Researcher: A methionine on one of the target's helices offers a greasy patch at a site rich in threonines. The target is a putative killer suppression protein, HigA, from Alphaproteobacteria: MLVSYATTKLLKLCTTQQKLVKAFGKPCAEEIEDRITTLMAMPTLGDIPIYPPERRHKLDGRRKGQWAVEAHGGVRICLVPANTPLPRCADGSVDLTLVTEVEIVFVGDYHGES

The starting design is an 82-residue minibinder that meets it with two helices: MSERERFLLFQQFLALIADLFEENGVPEDNIQEFMHIFTKAFMNPGEFEEAFSILRKHLGPRAYQQFLRQLRRLERRAERRR

Backbone model:
């Protein structure tokens, strides 16, 4: 998929191994890199597994309309579908099998938002 | 080179360009726009010439030479991993 980042700071964090290691430690940094590589390699958001290790899942509350993939130690990568217009099913929900572009909006630990 | 290695190299390339744009005082909105252009070019290789033209214009000659040197180092590192 086409992977973009909400800010240049987030882009530099996610694309710089030394910054990821400083922020999250080496095991988590490696898993974050692996998740981003999987996002880039898979054709659609629907192709990202809902089972371990990715555990792709829909978010609610403050992050309604976002999805997460999991990394080490409860760290999550939060994504927004970025296709314009957003592909939708007949029921109005986002059709993940047609989401080919995602934006990373947050990487971190989510206490109380799971 | 594996597909995973290609993606990791592209991420290192994005980080390099983002640093160079910030060091040259490029505004945040322009940096984000250019990162989208480079990401699309990575997915559609026929667009790389335009992307590099934008990079050359915004960096100027001296910073562009530094970029080319750092890009060569990145390519050499990738070759050693094989």
């Amino acid at each position: 998929m086409l992977v973009s980042y909400a800010t240049t700071k987030l882009l530099k964090l996610c694309t710089t191994q030394q910054k990821l290691v400083k922020a999250f430690g080496k095991p988590c940094a490696e898993e974050i890199e692996d998740r981003i590589t999987t996002l880039m390699a898979m054709p659609t958001l629907g192709d990202i597994p809902i089972y371990p290790p990715e555990r792709r899942h829909k978010l609610d509350g403050r992050r309604k309309g976002q999805w997460a993939v999991e990394a080490h130690g409860g760290v999550r990568i939060c994504l927004v579908p970025a296709n314009t217009p957003l592909p939708r099913c007949a029921d109005g929900s986002v059709d993940l099998t047609l989401v080919t572009e995602v934006e990373i909006v947050f990487v971190g630990d989510y206490h109380g938002e799971s | 080179m594996s597909e995973r290695e290609r993606f990791l190299l592209f991420q290192q390339f994005l980080a390099l360009i983002a640093d160079l744009f910030e060091e040259n005082g490029v505004p945040e909105d322009n940096i984000q726009e250019f990162m989208h252009i480079f990401t699309k070019a990575f997915m559609n290789p026929g667009e790389f010439e335009e992307a590099f033209s934008i990079l050359r214009k915004h960096l100027g000659p001296r910073a562009y030479q530094q970029f080319l040197r750092q890009l060569r180092r990145l390519e050499r590192r990738a070759e050693r991993r094989r």

Modeller: All structures and binding effects here are computed, and none is measured.

Researcher: Binder Met35, on the second helix, lies against target Leu11. What does M35W do?

Modeller: The mutant is expected to be a much weaker binder. It has no reliable pose, perhaps because a rigid indole cannot fit where flexible methionine does.

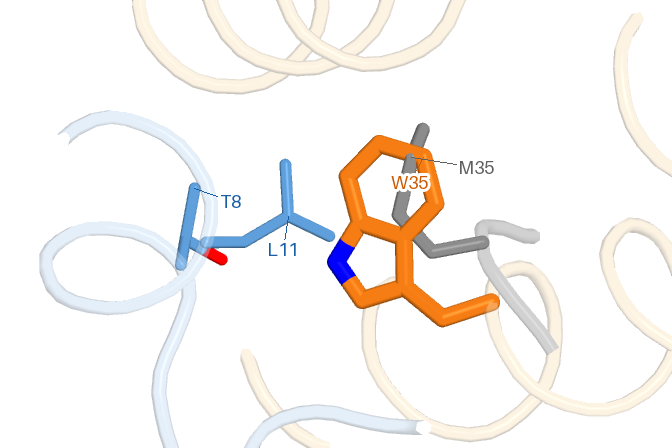
M35W beside target Thr8 and Leu11, with the old side chain gray, the new one orange and the target blue. Throughout, dashed lines are the polar contacts of just the one model drawn; the text counts only contacts that most of the models share.

Researcher: What about Q11L? Binder Gln11, on the first helix, rests on target Thr15.

Modeller: This one is expected to be a stronger binder, and becomes the working design. Leucine keeps Thr15 and adds target Ile36 and Met40, while binder Leu8 picks up target Thr37. A hydrocarbon probably suits this nonpolar patch better than an amide.

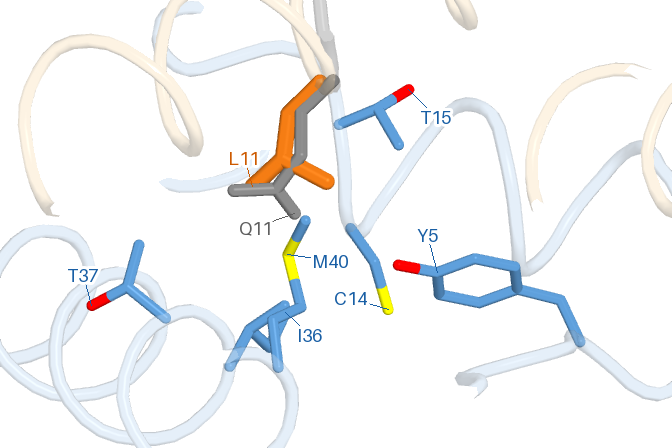
Q11L among target Thr15, Ile36 and Met40.

Researcher: Binder Leu8 now touches target Glu33 and Thr37. How does L8R fare?

Modeller: We expect a weaker binder. Arginine forms salt bridges with target Glu33 and Asp34 but loses Thr37. Exposed charge pairs compete with water and may not repay the lost leucine packing.

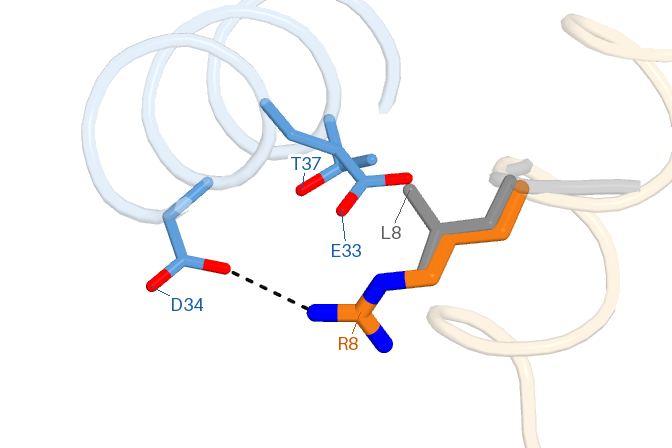
L8R with target Glu33, Asp34 and Thr37.

Researcher: On the second helix, binder Phe42 sits against target Met40. And F42W?

Modeller: Weaker binding is expected. Tryptophan only grazes Met40, although binder Phe10 moves closer to it. The larger ring apparently seats less well.

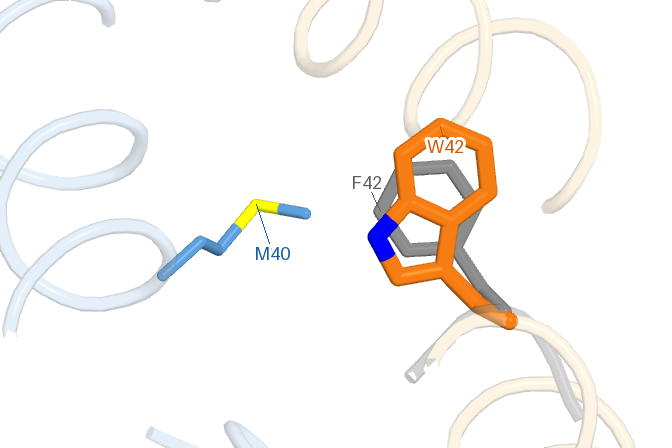
F42W next to target Met40.

Researcher: Binder Asp19 forms a salt bridge with target Lys12, and binder Gln32 touches target Thr7 and hydrogen-bonds to Thr8. What happens with D19G/Q32K?

Modeller: That mutant is expected to be a weaker binder. Glycine makes no lasting contact, and lysine shifts to target Ala6, bonding to its backbone. Binder Leu11 also loses target Met40, and binder Ala18 loses target Lys12. Either change could be responsible.

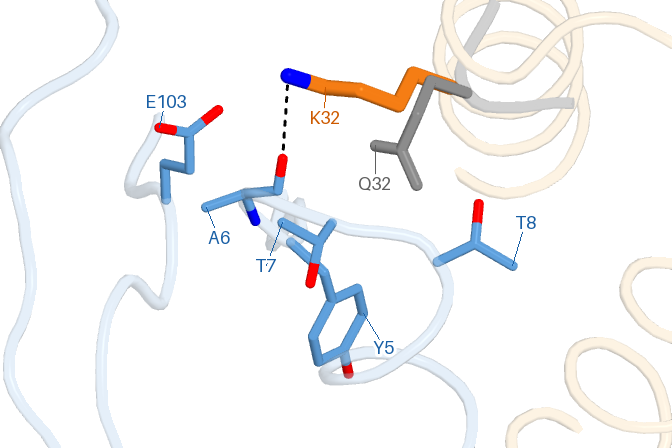
Q32K near target Ala6, Thr7 and Thr8.

Researcher: Q32D/M43A alters that same glutamine, along with binder Met43, which brushes target Met1 and Met40. What follows?

Modeller: A far weaker binder is expected, with no dependable pose. Aspartate may be too short to reach Thr8, but removing the methionine could matter too.

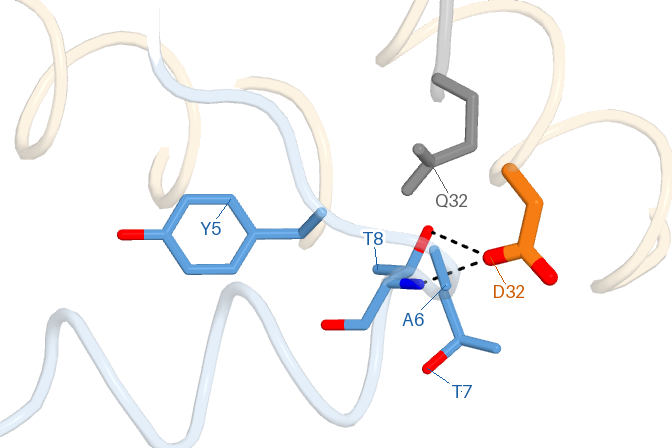
Q32D near target Thr7 and Thr8.

Researcher: Binder Leu11 contacts target Thr15, Ile36 and Met40, while binder Glu28 hydrogen-bonds to target Thr8, backbone included. How about L11I/E28Y?

Modeller: It is expected to be a much weaker binder, and its placement is uncertain. Isoleucine branches closer to the backbone and tyrosine lacks the carboxylate, so either site might suffer.

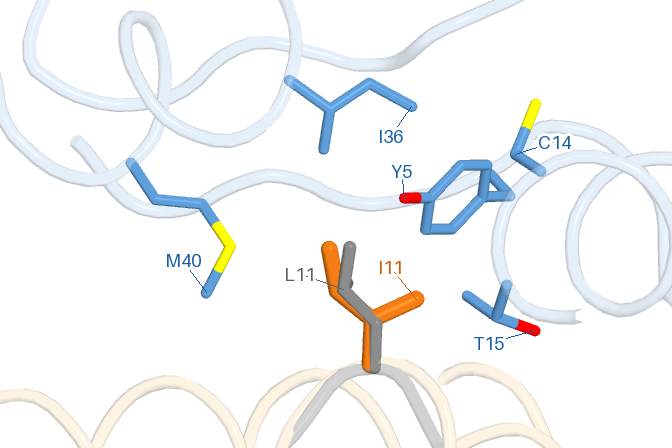
L11I among target Thr15, Ile36 and Met40.

Researcher: Binder Phe10 skims target Met40, and binder Glu22 touches target Thr8 and pairs with Lys12. What does F10L/E22D give?

Modeller: The expectation is a far weaker binder. Leucine does contact Met40, and aspartate keeps the salt bridge, but it leaves Thr8 and binder Phe42 loses Met40. Binder Gln32 gains a bond to the target's Thr7 backbone. These modest shifts do not readily explain so large a drop.

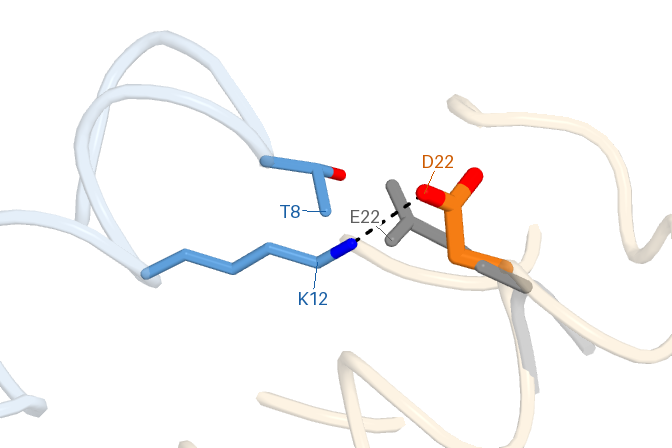
E22D with target Thr8 and Lys12.

Researcher: Binder Gln12 just reaches target Thr15. Does Q12R matter?

Modeller: Binding is expected to be about the same, so the working design stays. Arginine also only brushes Thr15, suggesting a peripheral position.

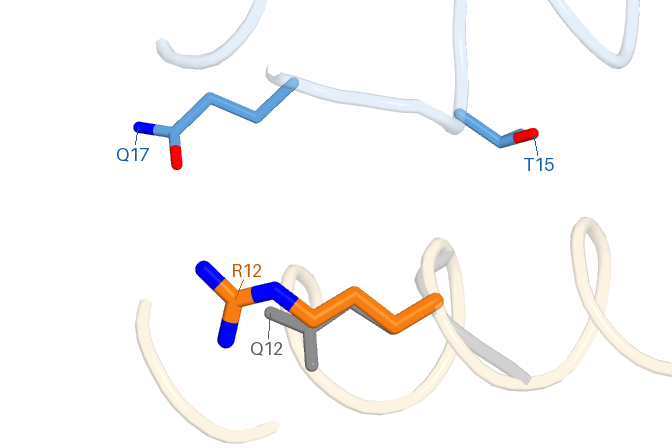
Q12R near target Thr15 and Gln17.

Researcher: Binder Phe7, on the first helix, covers target Thr37, Met40 and Ala41. What about F7N?

Modeller: It is expected to be neither a stronger nor a weaker binder to any real degree, and is not kept. Asparagine retains Thr37 and Met40 while losing Ala41, so the ring seems dispensable.

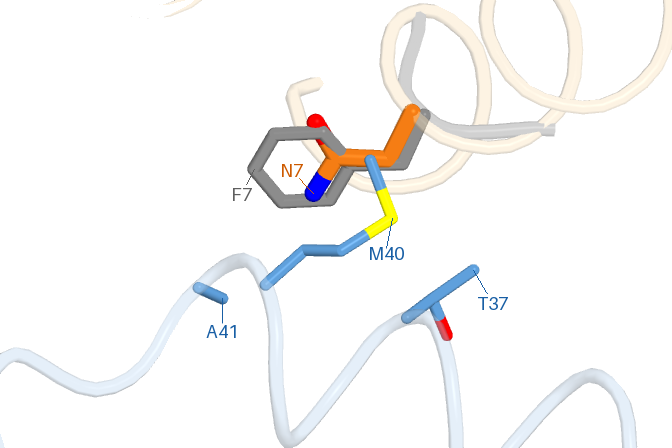
F7N facing target Thr37, Met40 and Ala41.

Researcher: Binder Glu3 grazes target Ala41, and binder Gln32 engages target Thr7 and Thr8. And E3D/Q32T?

Modeller: We expect this to be a weaker binder. Aspartate has no persistent contact. Threonine keeps Thr7 without bonding to Thr8, and binder Glu28 loses one of its Thr8 bonds too. The thinner network is a plausible cause, though the changes are not separated.

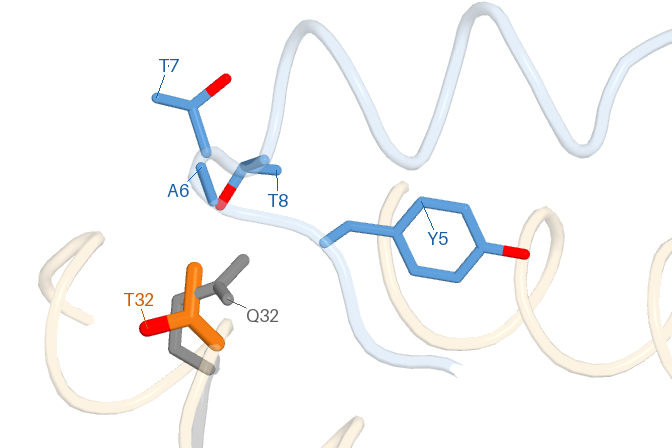
Q32T near target Thr7 and Thr8.

Researcher: L8Q/F42N replaces binder Leu8, against target Glu33 and Thr37, and binder Phe42, against target Met40. How does it do?

Modeller: Much weaker binding is expected. Glutamine hardly reaches target Asp34 and Thr37, and asparagine hardly reaches Met40. Binder Met43 gains target Met1, which evidently cannot make up for two hydrophobic side chains.

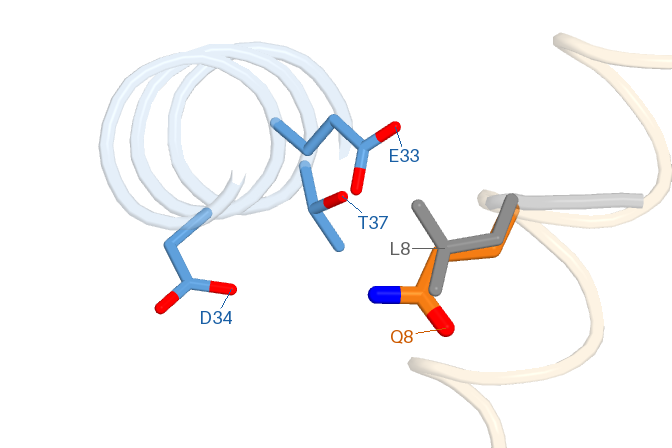
L8Q with target Glu33, Asp34 and Thr37.

Researcher: Binder Ala15 sits on target Thr15, and binder Glu28 bonds to target Thr8. What of A15P/E28W?

Modeller: This mutant is expected to be a far weaker binder. No trustworthy pose emerges. Proline may distort the first helix, and tryptophan cannot accept hydrogen bonds as glutamate does.

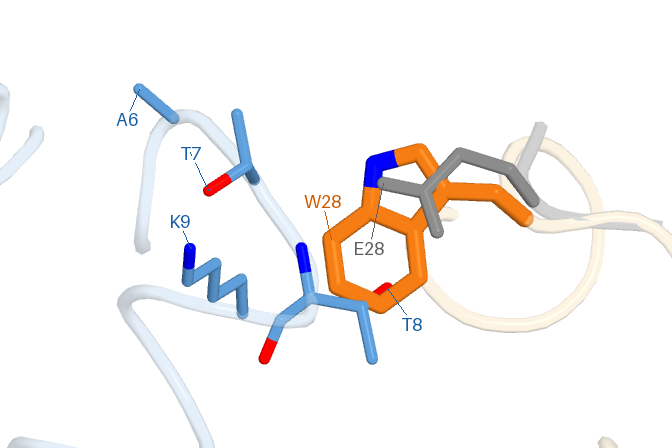
E28W overlaid on the earlier design's pose, near target Thr7 and Thr8.

Researcher: Back at binder Leu11, which spans target Thr15, Ile36 and Met40, what does L11V do?

Modeller: It is expected to make a weaker binder. Valine keeps only Thr15, and binder Leu8 loses target Glu33. Being nonpolar seems insufficient without leucine's reach.

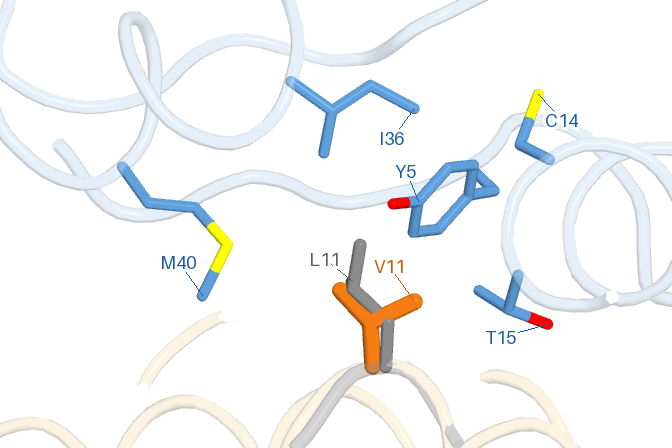
L11V among target Thr15, Ile36 and Met40.

Researcher: Binder Ala18 lies against target Lys12, and binder Lys40 against target Leu2. How does A18V/K40E fare?

Modeller: A much weaker binder is expected, and the pose is unresolved. Valine might crowd a tight spot, or the charge reversal might be at fault.

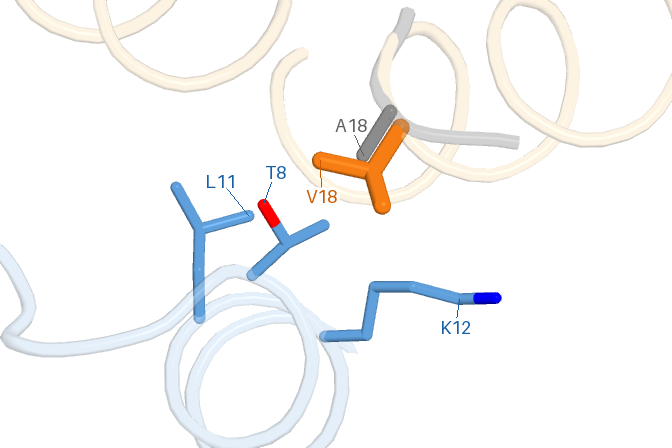
A18V overlaid on the earlier design's pose, near target Thr8, Leu11 and Lys12.

Researcher: Binder Glu22 and Ile31 both touch target Thr8, and Glu22 pairs with target Lys12. What about E22K/I31M?

Modeller: Binding is expected to be far weaker, with no convincing arrangement. Lysine would face another positive charge and probably repel it, though methionine may contribute.

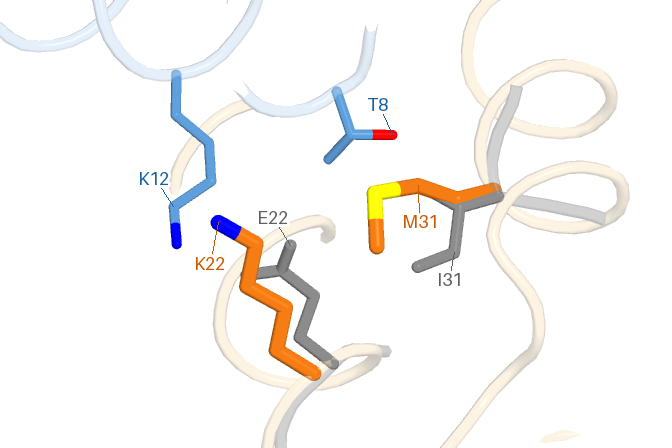
E22K/I31M overlaid on the earlier design's pose, with target Thr8 and Lys12.

Researcher: Binder Arg4 forms a salt bridge with target Asp34, and binder Glu28 bonds to target Thr8. And R4S/E28N?

Modeller: We expect a much weaker binder, without a settled pose. Serine cannot form the salt bridge, and asparagine is shorter than glutamate and uncharged. Either loss could loosen the complex.

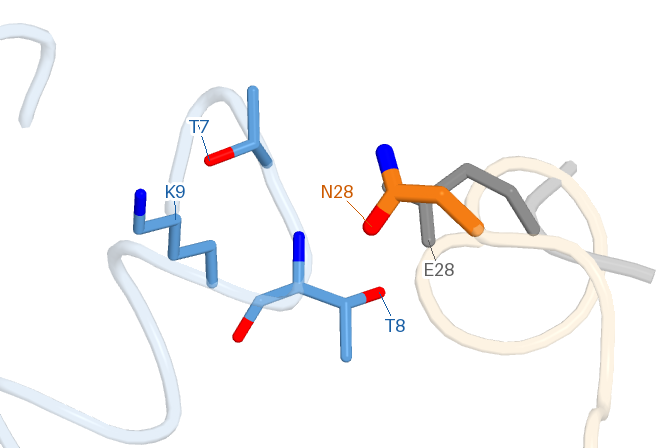
E28N overlaid on the earlier design's pose, near target Thr7, Thr8 and Lys9.

Researcher: Binder Phe7 covers target Thr37, Met40 and Ala41, and binder Thr39, on the second helix, touches target Leu2. What does F7I/T39I do?

Modeller: The mutant is expected to be a stronger binder and becomes the working design. Ile7 keeps all three contacts, while Ile39 extends from Leu2 to Val3 and Tyr5 on the target's strand. Binder Phe10 and Met43 settle against target Met40 and Met1 respectively, although binder Leu8 loses target Thr37. The added nonpolar coverage of the strand may explain the gain, but neither change is isolated.

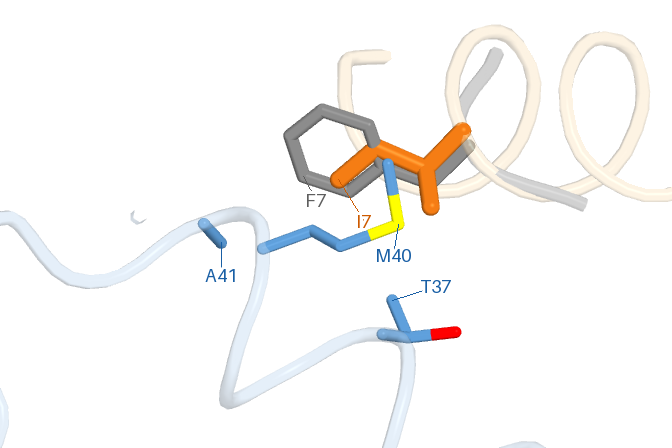
F7I facing target Thr37, Met40 and Ala41.

Researcher: Which design comes out best overall?

Modeller: The one carrying F7I/Q11L/T39I. It has a confidently modelled interface and is expected to be a much stronger binder than the start: MSERERILLFLQFLALIADLFEENGVPEDNIQEFMHIFIKAFMNPGEFEEAFSILRKHLGPRAYQQFLRQLRRLERRAERRR

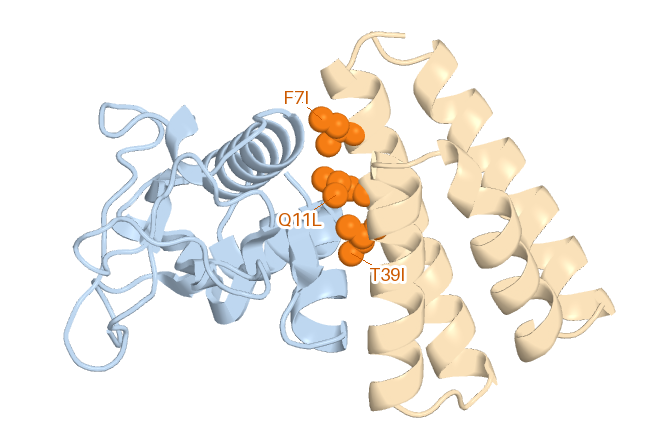
The final complex, with the target pale blue, the binder pale orange and side chains that differ from the start as orange spheres.

Researcher: So what does this target want from a binder?

Modeller: The predictions favor well-fitted nonpolar side chains in the middle. On the binder, that means leucine at 11 reaching toward target Thr15 and Ile36, phenylalanine at 42 against target Met40, methionine at 35 against target Leu11, and leucine at 8. Isoleucine at 39 along the target's strand is favored together with isoleucine at 7, while positions 7 and 12 each tolerate a polar replacement.

Around that core, the predictions favor keeping binder Glu28 and Gln32 for target Thr8, binder Asp19 and Glu22 for target Lys12, and binder Arg4 for target Asp34, though the evidence for these comes only from paired changes. They disfavor tryptophan at 35 or 42, valine at 11 and arginine at 8. Less certainly, they argue against proline within the first helix, a positive charge facing target Lys12, and shortening the side chains that bond to target Thr8.